# Mutating a minibinder against DinB

The target is the bacterial damage-inducible protein DinB, or possibly one domain of it: MSTQTLLASLFRYKAWADEGLLAGLAGLAAKGPADEYRCAMRVFNHACIVDRIFVANLQRKAHAYTATGSREPPALEALAESVRETDRWYVDYVARLSPEELAESIEFTFTDGSPGRMSREEMLGHVVAHGGYHRGEAGQIMTRLTGSSPPDTFTGYLHQAEPARRERNA

The starting binder has 65 residues: SPVDYLRADAEGANPEQIVIIEEFVESRIADLEDRLASGDGDPEELKAEIAEYEQLLKELEQMKK

A model of the two together, with the target as the first chain:
């Protein structure tokens, strides 16, 4: 399996897991306590802002973000739209990358002004890992309230969505 | 699945709470329809997902009655 193929599966997984979490947030919006809903929304909005900062950095483009969150989260519909658009971008972006492009180093500036330098594949790995961390944080709020949270494992995604690759002769 | 989570959340919900879930479902259908129209993804998978959410939307409308 190539790095490109693994990253493609990881970003399809991320899109799948993000959609599950959005459904969990809709349930909290409808029936959950307001404070816990707002907390989960802030956490996930932070993850989405970081994802979008890296969209710009991966393309060597400027962005307007000076912080990675806000006290007031957006409306759920607005966050869902942003998350879905951003996840589609990553899936399409990874699908188009060559091994040479994945290994290429990119220089960027963190939101605190400090310099950063990472390979494209390291930046993409960070987006996946950071997204998972914050989905877990938001999902724990749901687990404390109701005893469960939306499914969110890469192994679960792979066996559900990519079953042909689980077969003995694959 | 997301549909299964939303259906479970709607159980026992009052009409105002169901409206919130309906708005989320409608937004998701609109997103999937935009993707289908623009050729962004597998059309058979998109159609199947839309059908799932459309069925849930019918169930939610009945729950308000």
């Amino acid at each position: 399996m190539s790095t490109q193929t693994l990253l493609a599966s990881l970003f399809r997984y991320k899109a799948w897991a993000d959609e599950g979490l959005l459904a969990g947030l809709a349930g909290l919006a409808a029936k959950g306590p307001a404070d816990e809903y707002r907390c989960a929304m802030r956490v996930f909005n932070h993850a989405c802002i970081v994802d979008r900062i890296f969209v710009a950095n991966l393309q060597r483009k400027a962005h307007a973000y000076t912080a990675t969150g806000s006290r007031e989260p957006p409306a759920l519909e607005a966050l869902a739209e942003s998350v879905r658009e951003t996840d589609r971008w990553y899936v399409d972006y990874v699908a188009r990358l060559s091994p040479e492009e994945l290994a290429e180093s990119i220089e960027f500036t963190f939101t605190d002004g400090s310099p950063g330098r990472m390979s494209r594949e390291e930046m993409l790995g960070h987006v996946v890992a950071h997204g998972g961390y914050h989905r877990g944080e938001a999902g724990q709020i749901m687990t404390r309230l109701t005893g469960s949270s939306p499914p969110d494992t890469f192994t679960g995604y792979l066996h559900q969505a990519e079953p042909a690759r689980r077969e003995r002769n694959a | 699945s997301p549909v299964d989570y939303l259906r479970a959340d709607a159980e026992g919900a009052n009409p105002e709470q169901i409206v919130i879930i309906e708005e989320f479902v409608e937004s998701r259908i609109a997103d999937l329809e935009d993707r289908l129209a623009s050729g962004d993804g597998d059309p058979e998978e998109l159609k199947a997902e839309i059908a799932e959410y459309e069925q849930l939307l019918k169930e939610l409308e009945q729950m308000k009655k």

The site on DinB is mostly helical. Its nonpolar patch includes Leu22, Ala23, Ala26, Ala29 and Ala30, bordered by Lys31, a loop carrying Ser149 and Pro150, and the charged residues Glu19, Arg84 and Arg88. The binder meets this surface mainly through its first and second helices.

All structures and outcomes here are computed predictions, not measurements. Each mutant is made from, and compared with, the current lead, which is the best design up to that point.

## 1. Ile20 to Asn

Ile20, in the binder's second helix, rests against target Ala29 and Ala30. The Asn20 mutant is predicted to bind far worse than the starting design. No reliable bound arrangement emerges. These alanines offer methyl groups, so a polar amide probably gives up water without finding good hydrogen-bond partners.

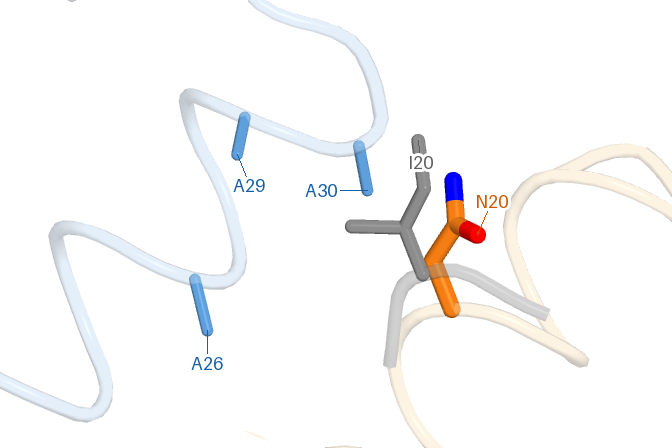
Binder Ile20 (gray) to Asn (orange), with target Ala26, Ala29 and Ala30 in blue. Here and below, any dashes link polar atoms that lie close in one sampled model; the discussion ignores those that don't recur across predictions.

## 2. Ala13 to Leu

Ala13 sits in a binder loop and only grazes target Lys31. Set against the starting design, the Leu13 mutant is a stronger predicted binder, and it becomes the current lead.

Leucine lies against Lys31, probably covering the hydrocarbon stem that alanine can hardly reach. Binder Asp9 trades its backbone hydrogen bond to Lys31 for a salt bridge, binder Gln17 leaves that lysine, and binder Ile21 gains contact with target Ala26.

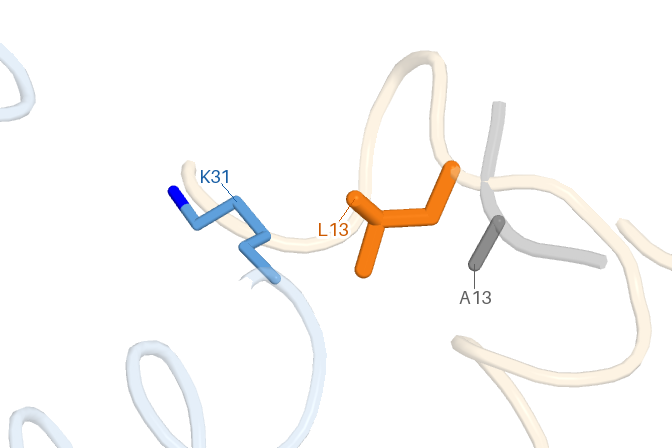
Binder Ala13 to Leu, beside target Lys31.

## 3. Phe24 to Tyr

Phe24, in the binder's second helix, covers target Leu22, Ala23 and Ala26. Checked computationally, tyrosine looks like a wash, so the current lead keeps Phe24.

The ring retains those contacts and the new hydroxyl hydrogen-bonds to the backbone and side chain of target Glu19, while binder Pro2 loses touch with that glutamate. The added bonds may only repay this loss and the cost of taking a hydroxyl out of water.

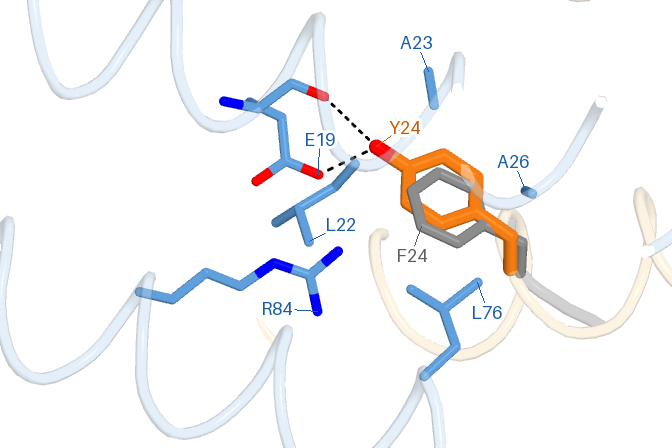
Binder Phe24 to Tyr, among target Glu19, Leu22, Ala23 and Ala26.

## 4. Arg28 to Glu

Arg28, in the binder's second helix, forms a salt bridge with target Glu19 and touches target Arg84 despite their shared charge. The Glu28 mutant is predicted to bind far worse. It has no dependable placement on DinB. Reversing the charge likely turns attraction to Glu19 into repulsion, outweighing any benefit near Arg84.

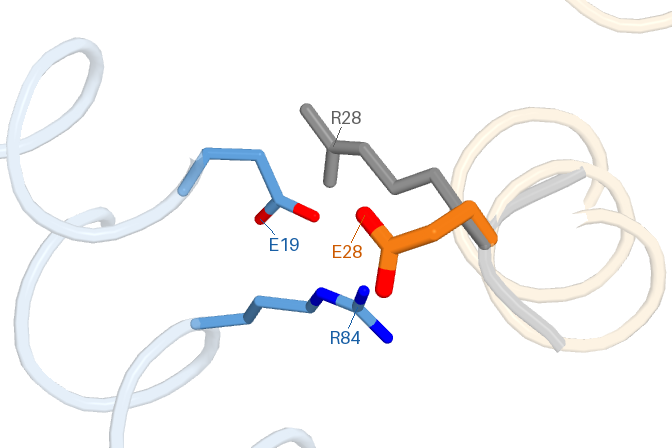
Binder Arg28 to Glu, overlaid on the earlier design's pose, with target Glu19 and Arg84.

## 5. Arg28 to His

Histidine now replaces the binder arginine lying against target Glu19 and Arg84. Relative to the current lead, this mutant is a far weaker predicted binder. Its position on the target is uncertain. Histidine is shorter and mostly uncharged, so it probably cannot sustain the salt bridge to Glu19.

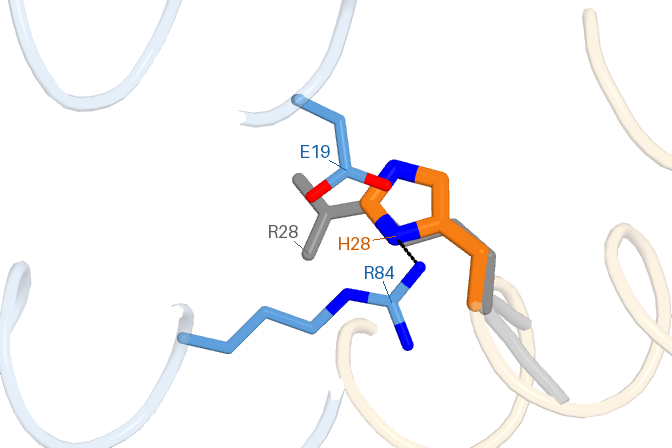
Binder Arg28 to His, near target Glu19 and Arg84.

## 6. Leu6 to Phe

Leu6, in the binder's first helix, contacts target Ala23. In the calculation, phenylalanine looks like a large downgrade. No convincing complex forms. Both side chains are hydrophobic, which suggests a problem of shape: the rigid ring may not fit where leucine does.

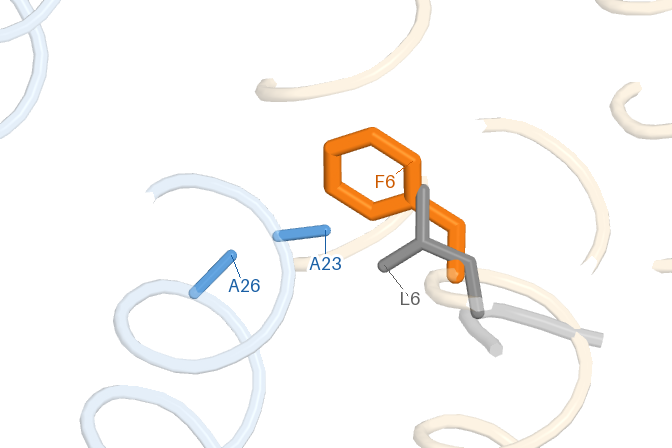
Binder Leu6 to Phe, overlaid on the earlier design's pose, with target Ala23 and Ala26.

## 7. Arg28 to Tyr

Binder Arg28, the salt-bridge partner of target Glu19 and neighbor of target Arg84, changes to tyrosine. The mutant is predicted to bind worse than the current lead.

Tyrosine still touches both residues, but the salt bridge disappears, as does the contact between binder Pro2 and Glu19. The ring seems to replace some of arginine's packing without making up for its charge.

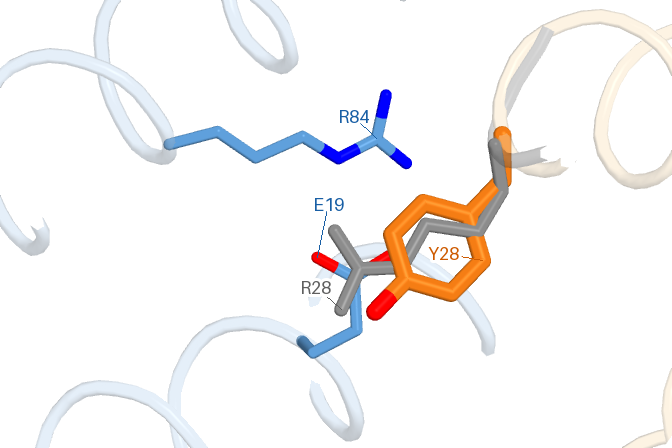
Binder Arg28 to Tyr, with target Glu19 and Arg84.

## 8. Leu13 to Asn

Leu13 leans on target Lys31 from a binder loop. Compared with the current lead, the Asn13 mutant is a much weaker binder in the prediction. Its docking is left unresolved. Asparagine is close to leucine in size, so the benefit of Leu13 probably depends on nonpolar surface as well as reach.

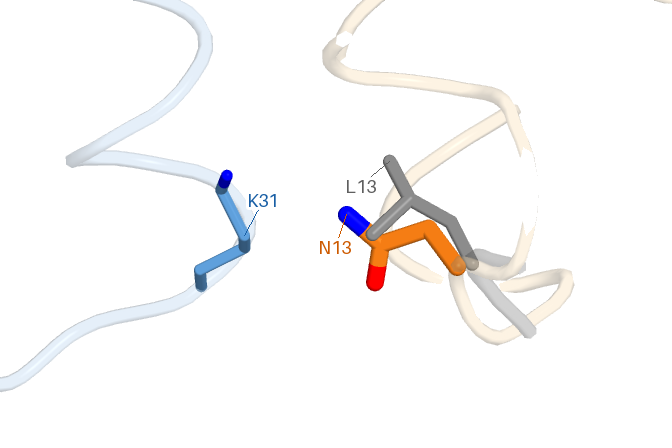
Binder Leu13 to Asn, superimposed on the earlier design's pose beside target Lys31.

## 9. Phe24 to Met

Methionine replaces the binder ring that covers target Leu22, Ala23 and Ala26. Modelled this way, the binder looks like a major step down. It finds no well-defined position. A flexible chain, although hydrophobic, likely covers this patch less effectively than a broad, rigid ring.

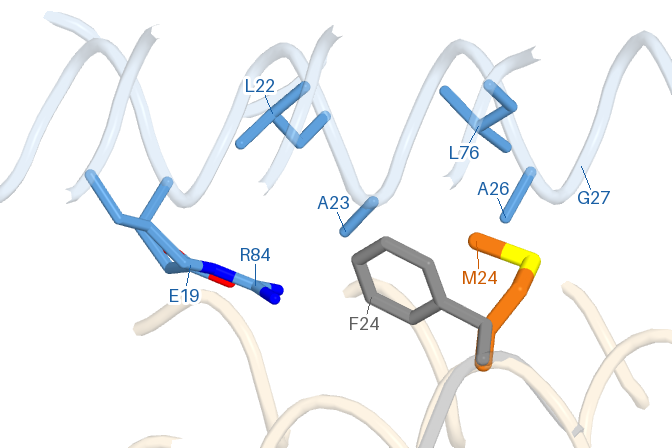
Binder Phe24 to Met, overlaid on the earlier design's pose, with target Leu22, Ala23, Ala26 and Gly27.

## 10. Asp9 to Pro

Asp9, in the binder's first helix, makes a salt bridge with target Lys31. The Pro9 mutant is expected to bind far worse. The complex is too uncertain to assign contacts. Proline offers lysine no polar side-chain partner and lacks the backbone NH that a helix uses, so it may also distort the binder locally.

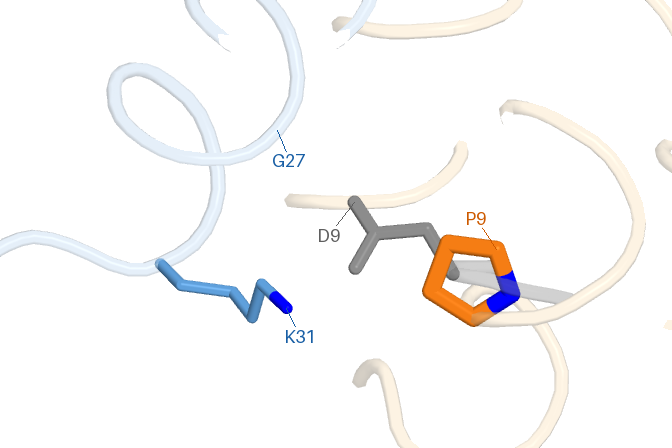
Binder Asp9 to Pro, superimposed on the earlier design's pose near target Gly27 and Lys31.

## 11. Phe24 to Leu

Binder Phe24, seated on target Leu22, Ala23 and Ala26, changes to leucine. Against the current lead, this mutant is a far weaker predicted binder. It cannot be placed with any certainty. Together with methionine, it suggests that hydrophobicity alone is insufficient and that the ring's size and flatness matter.

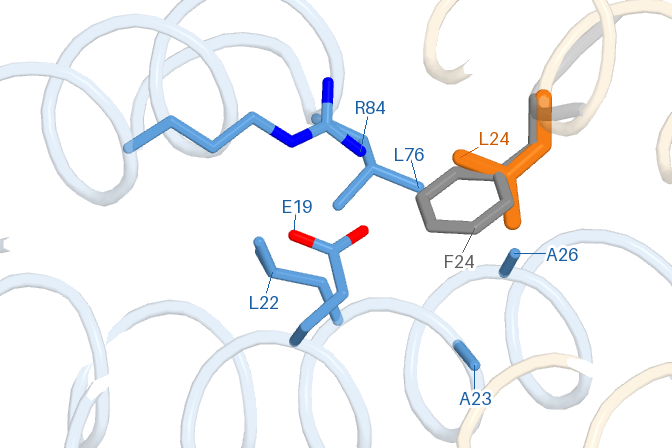
Binder Phe24 to Leu, overlaid on the earlier design's pose, with target Leu22, Ala23 and Ala26.

## 12. Ser27 to Asp

Ser27, in the binder's second helix, has only marginal contact with target Glu77 and Arg84. Checked computationally, aspartate looks like an upgrade, and it joins Leu13 in the current lead.

Asp27 forms a salt bridge with Arg84. It also comes close to the negative Glu77, but the attraction apparently outweighs that repulsion.

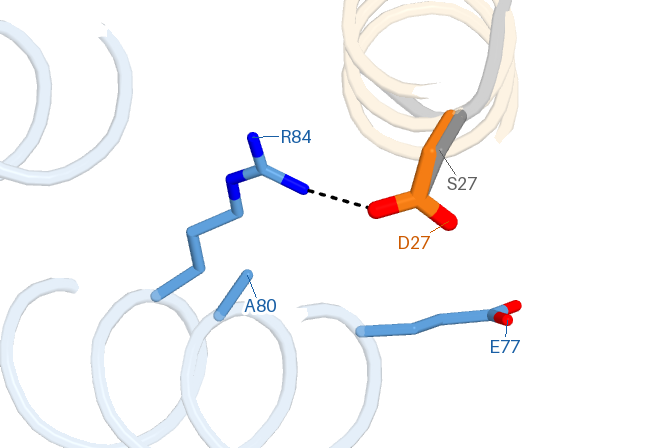
Binder Ser27 to Asp, with target Glu77, Ala80 and Arg84.

## 13. Asp9 to Gln

Glutamine replaces the binder aspartate that pairs with the charge of target Lys31. The Gln9 mutant is predicted to bind better and becomes the current lead.

Glutamine both hydrogen-bonds to Lys31 and lies against it, while binder Tyr5 gains contact with target Ala23. A salt bridge is therefore dispensable here, perhaps because the longer, neutral side chain keeps a polar link and lets the first helix sit more snugly.

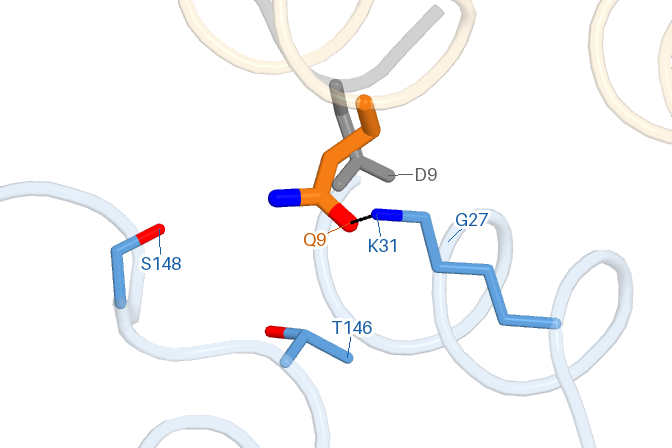
Binder Asp9 to Gln, with target Gly27, Lys31, Thr146 and Ser148.

## 14. Arg28 to Met

Binder Arg28 still touches target Arg84 and pairs with target Glu19. The Met28 mutant, set against the current lead, is computed to be a far weaker binder.

Methionine keeps contact with both residues but cannot form the salt bridge. As with tyrosine, filling the space is not enough, which points to the charge pairing as arginine's main contribution.

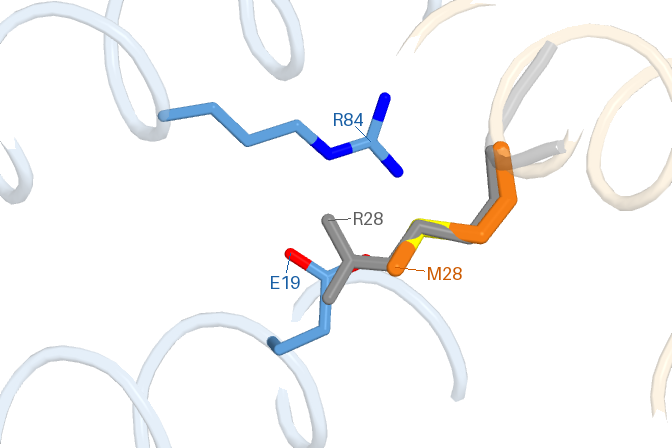
Binder Arg28 to Met, beside target Glu19 and Arg84.

## 15. Phe24 to Ser

Serine takes the place of binder Phe24 over target Leu22, Ala23 and Ala26. In the prediction, this looks like a severe downgrade. No trustworthy binding mode appears. Small, polar serine presumably leaves the nonpolar patch uncovered.

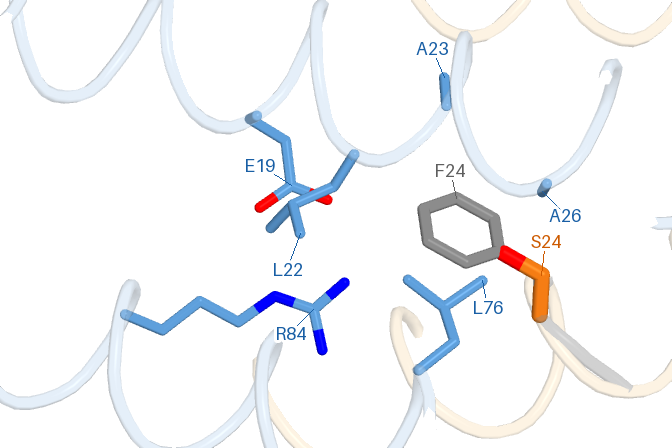
Binder Phe24 to Ser, superimposed on the earlier design's pose, with target Leu22, Ala23 and Ala26.

## 16. Tyr53 to Ile

Tyr53, in the binder's third helix, just brushes target Glu19. The Ile53 mutant is predicted to bind far worse.

Isoleucine makes no consistent target contact, and binder Asp27 loses its salt bridge with target Arg84. Tyrosine's own slight contact does not explain so large a drop. It may support the binder's fold, holding the second helix in position.

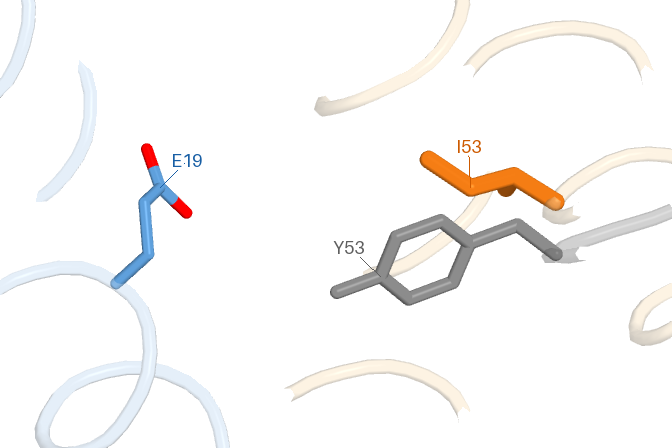
Binder Tyr53 to Ile, near target Glu19.

## 17. Phe24 to Tyr

Tyrosine again replaces the ring on target Leu22, Ala23 and Ala26, now in a binder that also carries Gln9 and Asp27. This mutant is a stronger predicted binder than the current lead and takes its place.

As before, Tyr24 keeps the ring contacts and hydrogen-bonds to the backbone and side chain of target Glu19. This time binder Pro2 reaches target Ala23, and target Ser148 gains contact with binder Tyr5 and a hydrogen bond from binder Gln9. Binder Arg28 no longer rests on target Arg84. Since tyrosine's own contacts match those in mutant 3, the intervening mutations probably let the rest of the interface accommodate it better.

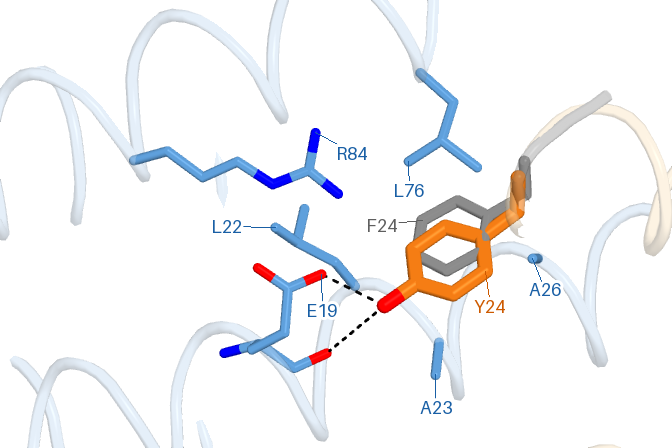
Binder Phe24 to Tyr, with target Glu19, Leu22, Ala23 and Ala26.

## 18. Asp40 to Tyr

Asp40, in a binder loop, touches target Arg88 and forms a salt bridge with it. Checked computationally, tyrosine looks like a large downgrade, so Asp40 stays.

Tyr40 contacts target Arg88 and Asp92 without the salt bridge. Binder Tyr24 gains hydrogen bonds to target Arg84 and the Ala23 backbone, but binder Pro2, Gln9 and Asp27 lose contacts with target Ala23, Ser148 and Glu77, respectively. The missing charge pair and this wider shift probably cost more than the new contacts provide.

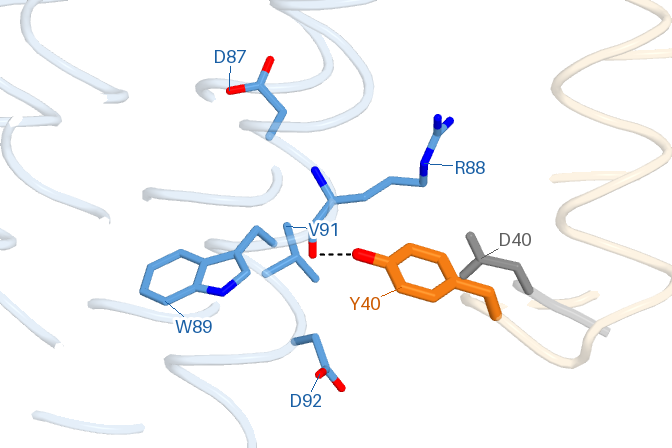
Binder Asp40 to Tyr, with target Arg88, Asp92 and their neighbors.

## The final design and what DinB favors

The best design is mutant 17, which combines Ala13 to Leu, Ser27 to Asp, Asp9 to Gln and Phe24 to Tyr. It is predicted to bind far better than the starting design, and its interface is modelled with confidence.

Final sequence: SPVDYLRAQAEGLNPEQIVIIEEYVEDRIADLEDRLASGDGDPEELKAEIAEYEQLLKELEQMKK

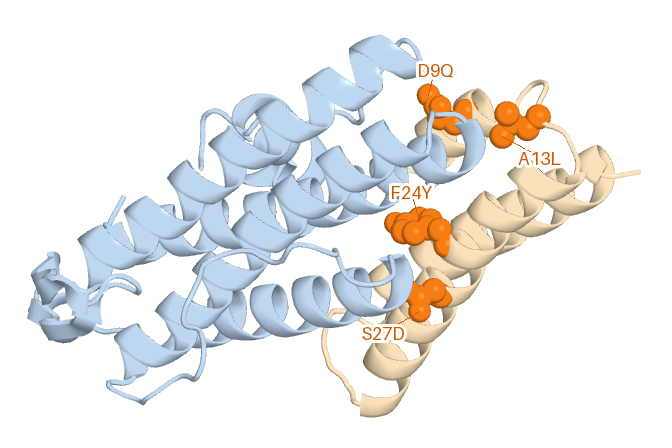
The final complex, with DinB in pale blue, the binder in pale orange and the side chains that differ from the start as orange spheres.

Over the target's alanine-rich patch, the predictions favor an aromatic ring at binder position 24, flanked by aliphatic Leu6 and Ile20. Tyrosine, which also hydrogen-bonds to target Glu19, comes out ahead of phenylalanine in the design carrying Gln9 and Asp27, so a neutral mutation can be worth retesting. Around target Lys31, they favor nonpolar leucine at binder position 13 and hydrogen-bonding glutamine at 9.

Along the charged edge, they favor opposite charges: binder Arg28 for target Glu19, binder Asp27 for target Arg84, and binder Asp40 for target Arg88. Binder Asp31 also pairs with Arg88, though no mutant tests it.

In the binder, the predictions argue against nonaromatic residues at 24, polar asparagine at 13 or 20, a bulky ring at 6, proline at 9, and trading the charge at 28 or 40 for packing alone. They also favor keeping Tyr53, even though it scarcely meets the target.